Interviewer: The target is methylated-DNA--[protein]-cysteine S-methyltransferase: MKLEGTDFQIKVWNELNKIPSGETKTYKEIAKILGNPKAARAVANACGKNPYPITIPCHRVIRSDGGLGGYSGEGGVEKKRQLLESEKNN

The starting nanobody, numbered sequentially, is: QVKLQQSGGGLVQPGGSLRLSCAASESISSISPMGWYRQAPGNQRELVATINSGGNIRYADSVKGRFTISRDNAKNTVYLQMNNLEPGDTAVYYCNLLDFPNEYTALEYWGQGTQVTVSS

Here is the predicted structure of the unmutated complex.
Amino acid sequence: MKLEGTDFQIKVWNELNKIPSGETKTYKEIAKILGNPKAARAVANACGKNPYPITIPCHRVIRSDGGLGGYSGEGGVEKKRQLLESEKNN
Amino acid sequence: QVKLQQSGGGLVQPGGSLRLSCAASESISSISPMGWYRQAPGNQRELVATINSGGNIRYADSVKGRFTISRDNAKNTVYLQMNNLEPGDTAVYYCNLLDFPNEYTALEYWGQGTQVTVSS
């Protein structure tokens, strides 16, 4: 069955799958990879629409200034921080 | 096109062990996450463990240290070794594949479900 999402959302989720545990990318870096360097906010919105948090690792995308941004998975931004900390220490 | 065939499961006493298997009918890209979700009566389906690109593994907090997920790429199979089982692990376990065959396509597949019952 096709996963519900726009072409742009699916492109973003595809890129998320490539980010290894213990690493991060910025919303801006993802936007650049997708050929639209001005689309960082649209990337963030696509991350927020991720239907399978953790499995598709949207928690590994952060702001350029080092801020976490949002997380729409269970537990909110605090869970995102915990996931990143556990991945960095491993 | 992809079919997920689950095996394993059953009835076991607390403290016991079970191994679940899930075989995909076709070769699967290494960036495509595979994993296990479970659903107990009256609850929403929840993530148990996932293995994704680069062999990166995540576990639900409730199973960490007790369950181990692994993948045999040659057999297109993912395994869940469940040790030190507790009554709270009782659920139907579903194998999941999120297949990304290209940058424009994402497909979800689910196994048929396997009952695991932990009961004295």
């Amino acid at each position: 069955m096709k996963l519900e999402g726009t072409d742009f959302q699916i492109k973003v989720w595809n890129e998320l799958n490539k980010i290894p545990s213990g690493e991060t990318k910025t919303y801006k870096e993802i936007a650049k990879i997708l050929g639209n360097p001005k689309a960082a906010r649209a990337v963030a919105n696509a991350c927020g629409k991720n239907p399978y948090p953790i499995t598709i690792p949207c928690h590994r995308v952060i702001r350029s200034d080092g801020g976490l941004g949002g997380y729409s998975g269970e537990g909110g931004v605090e869970k995102k921080r915990q996931l990143l900390e556990s991945e960095k220490n491993n | 096109q992809v079919k997920l065939q689950q095996s394993g499961g059953g009835l076991v006493q607390p403290g016991g062990s079970l191994r679940l298997s899930c075989a995909a009918s076709e070769s699967i890209s290494s960036i495509s996450p595979m994993g296990w979700y479970r659903q107990a009566p009256g609850n929403q389906r929840e993530l148990v463990a996932t293995i994704n690109s680069g062999g990166n593994i995540r576990y639900a907090d409730s199973v960490k240290g007790r369950f181990t997920i692994s993948r045999d790429n040659a057999k297109n199979t993912v395994y869940l070794q469940m040790n030190n089982l507790e009554p709270g692990d009782t659920a139907v376990y579903y194998c999941n594949l999120l297949d990304f065959p290209n940058e424009y396509t994402a497909l979800e597949y689910w196994g048929q479900g396997t009952q695991v019952t932990v009961s004295s």

Designer: All structures and binding effects here are computed, not measured, and may be mistaken.

Interviewer: What does N56V do in the binder's CDR2?

Designer: It is predicted to weaken binding. The side chain trades contact with target P20 for S21, and binder D61 loses its salt bridge to target K79. Valine may be ill-suited to a spot beside a polar serine.

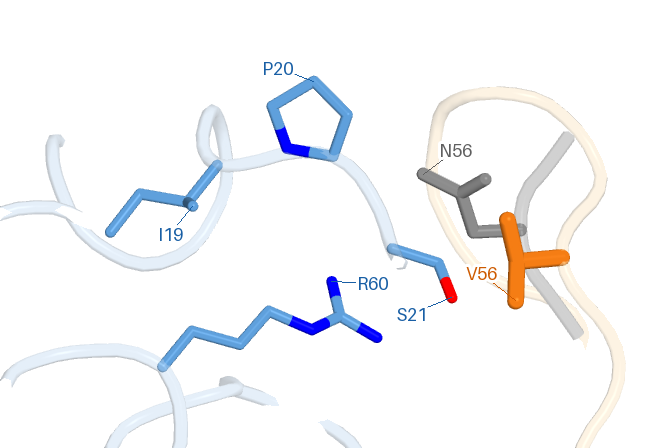
N56V near target P20 and S21, with the old side chain gray, the new one orange and target residues blue. Dashes in these pictures mark polar contacts in a single prediction; some don't hold up in repeat predictions, and the text doesn't count them.

Interviewer: And L98I+F100H, in CDR3?

Designer: A large predicted loss, with no reliable pose. L98 originally lies against target Y52, T55 and I56, and F100 against W13, N14 and I56. Altered branching or a more polar ring could disrupt this largely hydrophobic patch.

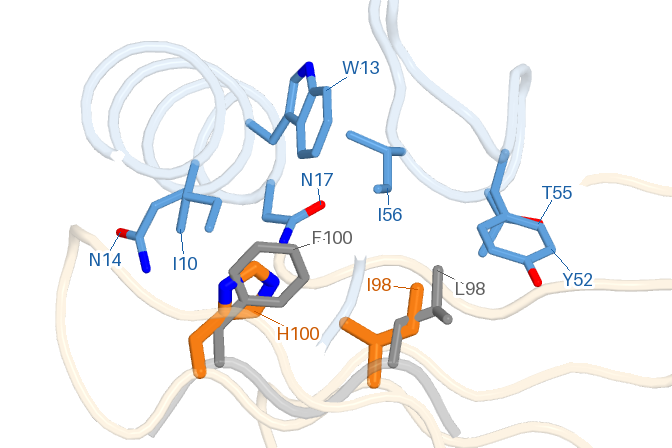
L98I+F100H overlaid on the earlier pose, near target W13, N14, Y52, T55 and I56.

Interviewer: What about R58Y, in CDR2?

Designer: Predicted binding is improved, so it becomes the running best. Arginine touches target I54 and hydrogen-bonds to S86. Tyrosine gives up that bond but reaches both I54 and helix residue L83, whose nonpolar side chains probably favor a ring. Binder F100 also gains contact with target N17.

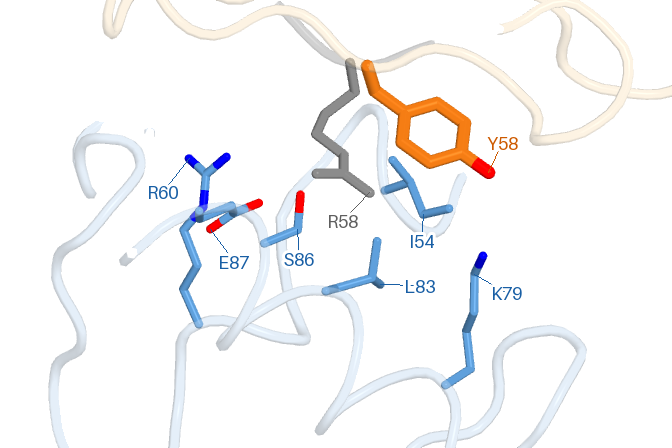
R58Y near target I54, L83 and S86.

Interviewer: With Y58 in place, how does F100W+N102H fare in CDR3?

Designer: It scores below the running best. Tryptophan keeps phenylalanine's contacts and adds a hydrogen bond to the backbone of target I10, but position 102 loses its backbone bond to target N14. That loss or the bulkier ring could be responsible.

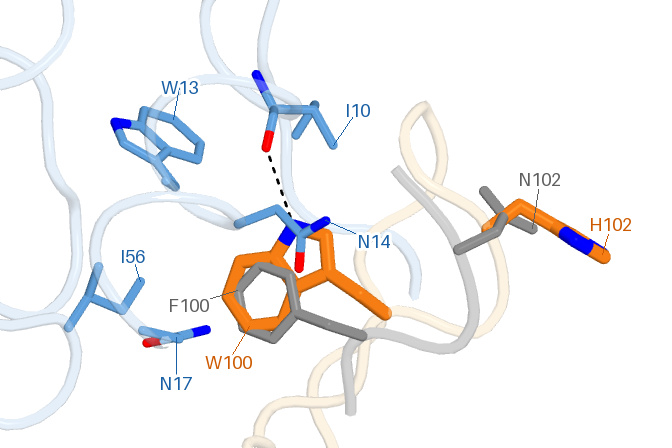
F100W+N102H near target I10, W13 and N14.

Interviewer: P33T+F100H, across CDR1 and CDR3?

Designer: It is predicted to bind far worse, and no dependable pose emerges. P33 normally rests on target T55 and may stiffen its own loop. Histidine at 100 is common to both lost poses, which makes it a suspect without proving it.

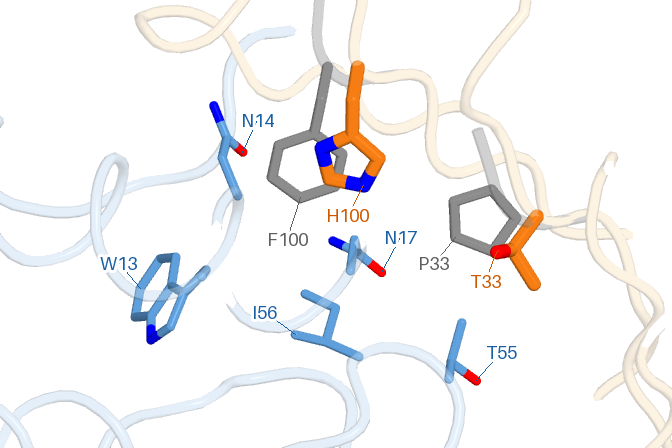
P33T+F100H near target W13, N14, T55 and I56.

Interviewer: What happens with E108L, late in CDR3?

Designer: Predicted binding is reduced. Leucine retains the backbone bond to target M1 and the packing against L3 and Y52, but its side chain cannot hydrogen-bond to Y52 as glutamate does. Binder L98 and F100 also lose contacts.

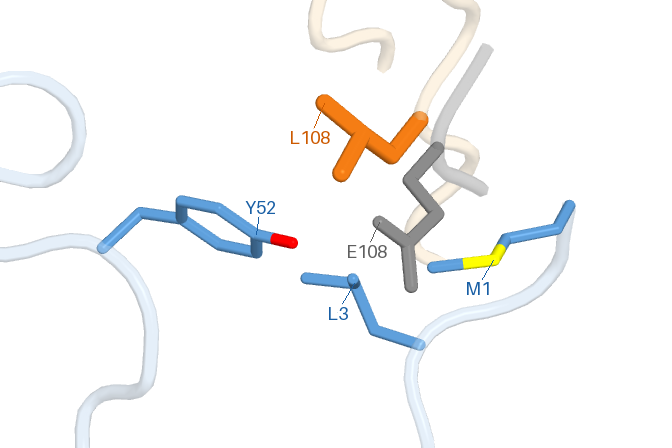
E108L near target M1, L3 and Y52.

Interviewer: And Y58K?

Designer: That is a predicted loss. Lysine keeps target I54, hydrogen-bonds to S86 and forms a salt bridge with E87, but leaves L83. With arginine also trailing tyrosine, covering the nonpolar surface seems worth more than these polar links.

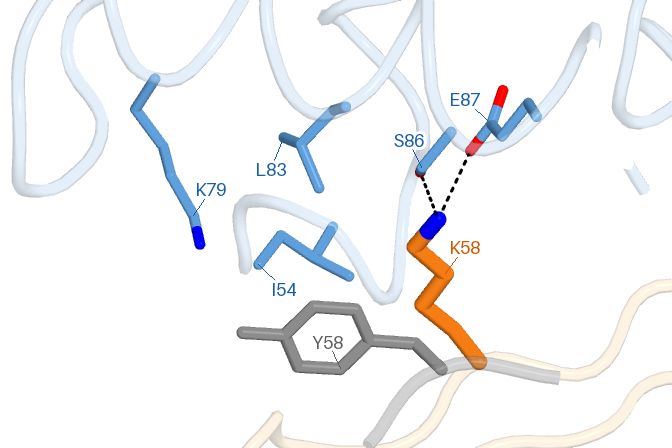
Y58K near target I54, L83, S86 and E87.

Interviewer: L107F, in CDR3?

Designer: Predicted binding is essentially unchanged. Leucine touches target K2, and phenylalanine adds M1. Extra contact at the tip of the target chain apparently counts for little.

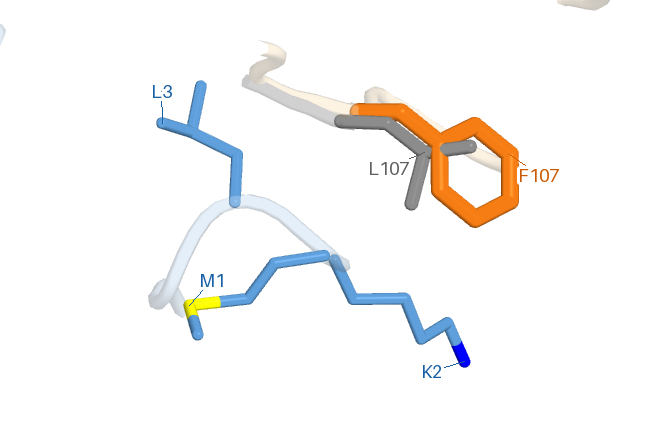
L107F near target M1 and K2.

Interviewer: How about T50S+T105I, in CDR2 and CDR3?

Designer: It scores far below the running best. Position 50 only grazes target T55 before and after, while 105 goes from brushing I10 to brushing I10 and N14. Such faint contacts don't explain the drop.

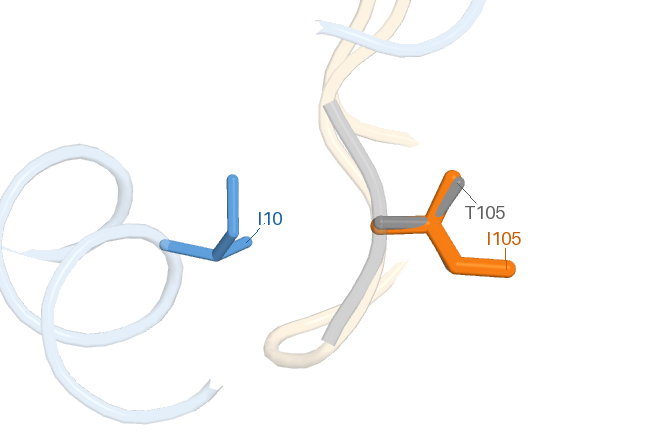
T105I near target I10.

Interviewer: What does E108S do?

Designer: It scores level with the running best, which stays. Serine loses packing against target L3 but preserves the hydrogen bonds to M1 and Y52. Compared with leucine, this suggests that bonding to Y52 matters more than size or charge.

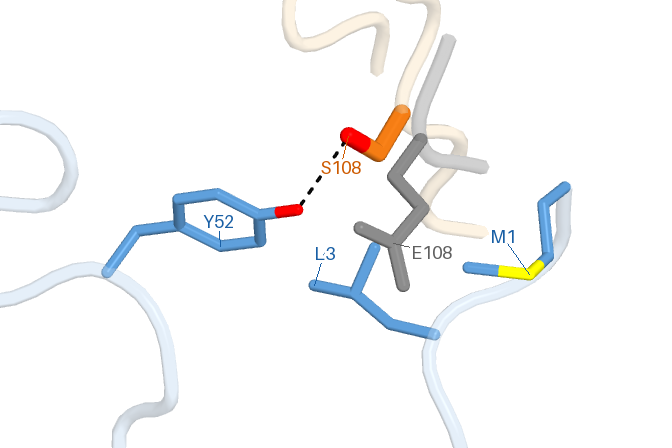
E108S near target M1, L3 and Y52.

Interviewer: Y104I, in CDR3?

Designer: There is no clear predicted change. Tyrosine lies against target K11, and isoleucine touches both K11 and D7, so the ring seems dispensable.

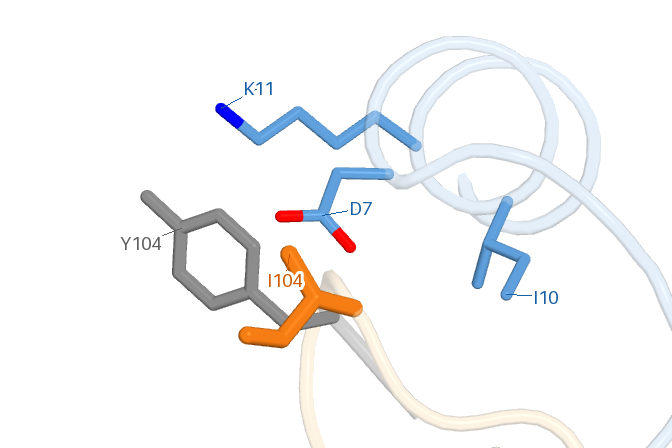
Y104I near target D7 and K11.

Interviewer: And F100Y+E108S?

Designer: The pair is predicted to weaken binding sharply, leaving no trustworthy pose. Since E108S alone is neutral, suspicion falls on F100Y. Its added hydroxyl may not fit where phenylalanine meets target W13, N14, N17 and I56.

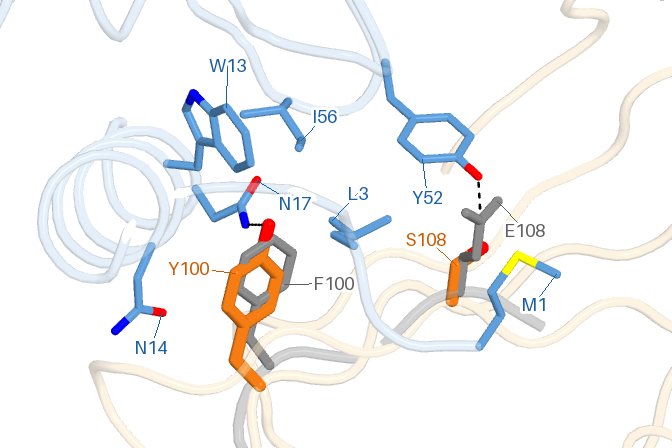
F100Y+E108S near target W13, N14, N17, Y52 and I56.

Interviewer: What about Y104S?

Designer: It scores about the same as the running best. Serine merely skims target I10, K11 and N14, so tyrosine's packing on K11 appears to contribute little.

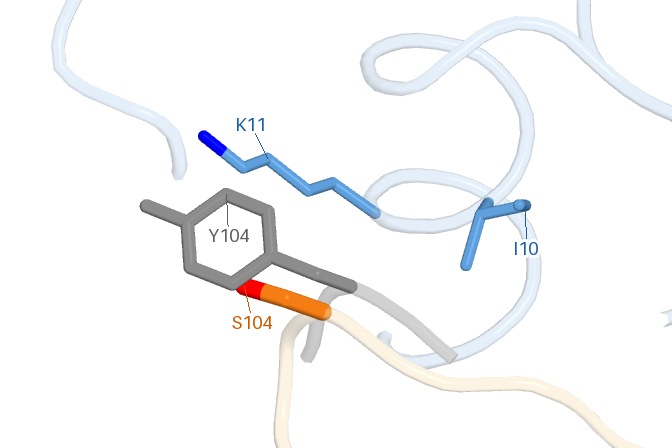
Y104S near target I10 and K11.

Interviewer: N96S+F100W, both in CDR3?

Designer: The variant is predicted to bind worse. Position 96 loses its faint touch on target T55, position 100 loses N17, and binder N102 no longer bonds to target N14. That bond disappears in both tryptophan variants, hinting that the larger ring displaces the loop.

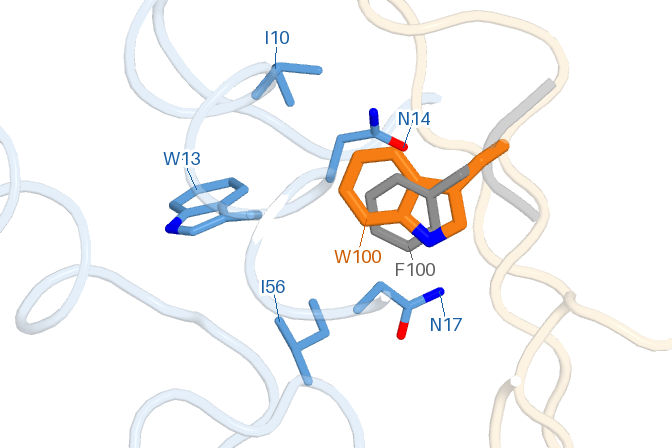
F100W near target W13, N14, N17 and I56.

Interviewer: How does P33I+L107R fare?

Designer: Predicted binding is greatly reduced, with no convincing pose. Replacing proline may disturb its seat on target T55, while arginine brings a positive charge near target K2. Either could be to blame.

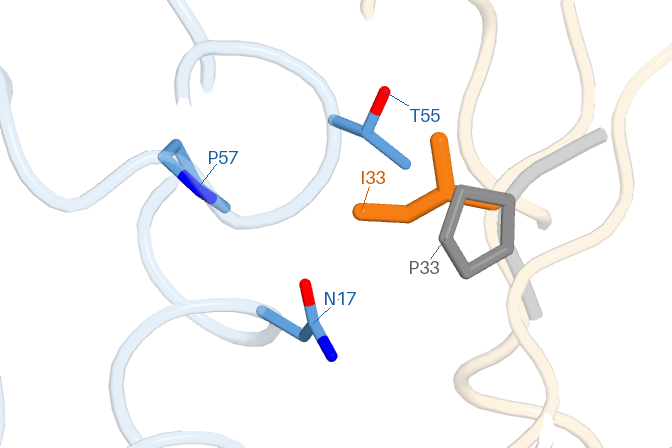
P33I near target N17, T55 and P57.

Interviewer: N102G+L107I?

Designer: It scores below the running best. Glycine keeps the backbone bond to target N14, isoleucine moves from K2 to M1, and binder E103 gains a salt bridge with target K11. These contacts offer no obvious cause, though glycine may loosen the loop.

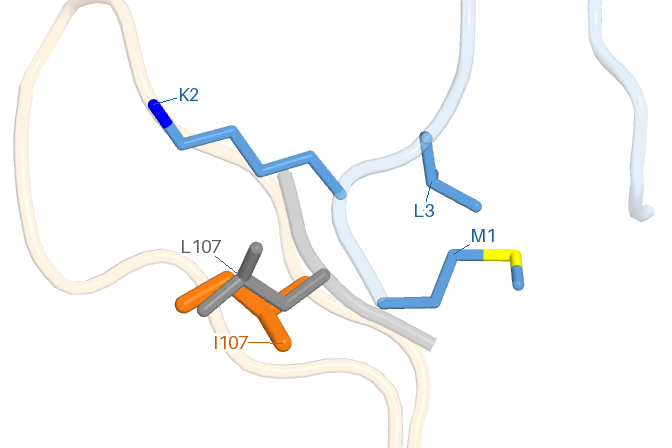
L107I near target M1 and K2.

Interviewer: What about N56T+F100L?

Designer: The predicted loss is large. Threonine still touches target S21, whereas leucine holds N14 and N17 but loses W13 and I56. Missing those hydrophobic partners is a plausible cause, although N56T is never tested alone.

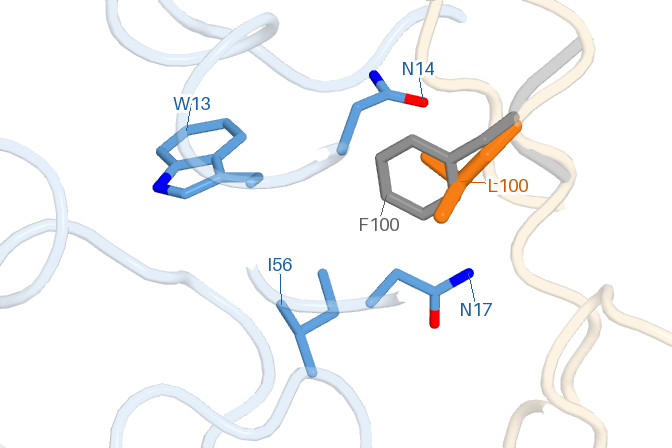
F100L near target W13, N14, N17 and I56.

Interviewer: And Y104N+L107F?

Designer: It is predicted to strengthen binding and becomes the running best. Asparagine only brushes target I10 and K11, phenylalanine adds M1 to K2, and binder I31 gains contact with target N17. L107F alone is neutral, pointing to Y104N or the combination, but the contacts give no clear reason.

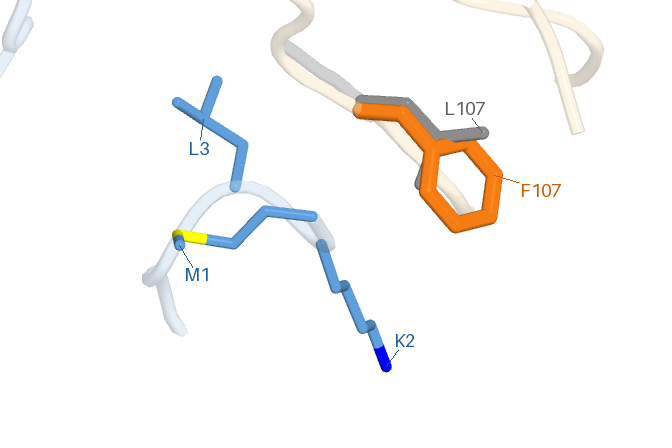
L107F near target M1, K2 and L3.

Interviewer: From there, what does I31R+F107L do, in CDR1 and CDR3?

Designer: It brings a predicted gain, and both edits are kept. Position 31 exchanges packing on target N17 and K18 for a hydrogen bond from its backbone to N17. The restored leucine touches only K2, and binder T105 gains a backbone bond to target N14. Given the earlier tie at 107, I31R is the likelier contributor, though it is not isolated.

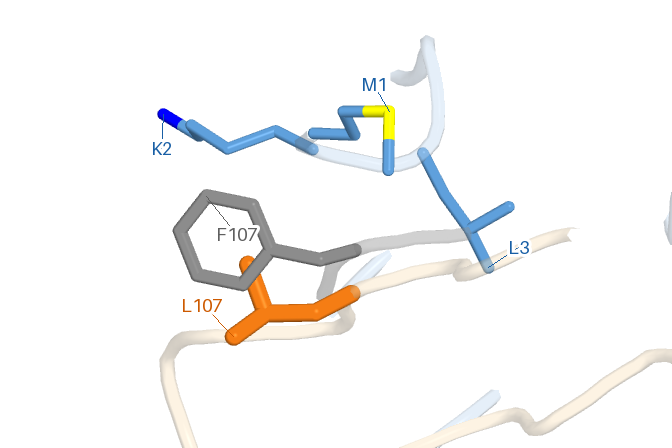
F107L near target M1, K2 and L3.

Interviewer: Which design is best overall?

Designer: That one, carrying I31R+R58Y+Y104N. It is predicted to bind far better than the start, with a confidently modelled interface: QVKLQQSGGGLVQPGGSLRLSCAASESISSRSPMGWYRQAPGNQRELVATINSGGNIYYADSVKGRFTISRDNAKNTVYLQMNNLEPGDTAVYYCNLLDFPNENTALEYWGQGTQVTVSS

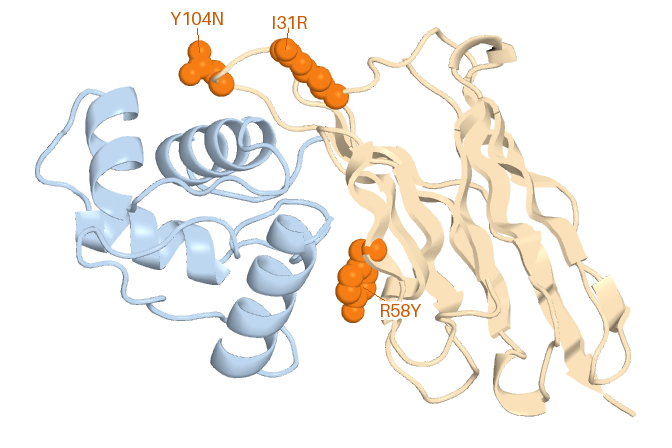
The final complex, with the target pale blue, the binder pale orange and side chains differing from the start as orange spheres.

Interviewer: So what does this target want from a binder?

Designer: The predictions favor nonpolar cover for the target loop from Y52 to I56, supplied by binder P33, L47, L98, F100 and W110, with Y37 hydrogen-bonding to target T55. At 58 they prefer tyrosine, spanning target I54 and L83, to a long positive side chain. At 108 they prefer a side chain that can hydrogen-bond to target Y52.

The binder's backbone contributes too, bonding to target M1 and L3 through 108 and 106, to N14 through CDR3, and to N17 through 31, where the best design has arginine. Position 104 tolerates varied side chains, and 107 accepts leucine or phenylalanine.

The predictions argue against valine at 56, leucine at 108 and T50S+T105I together. They also favor leaving P33 and F100 alone: every variant replacing either is predicted to bind worse, though always alongside a second edit.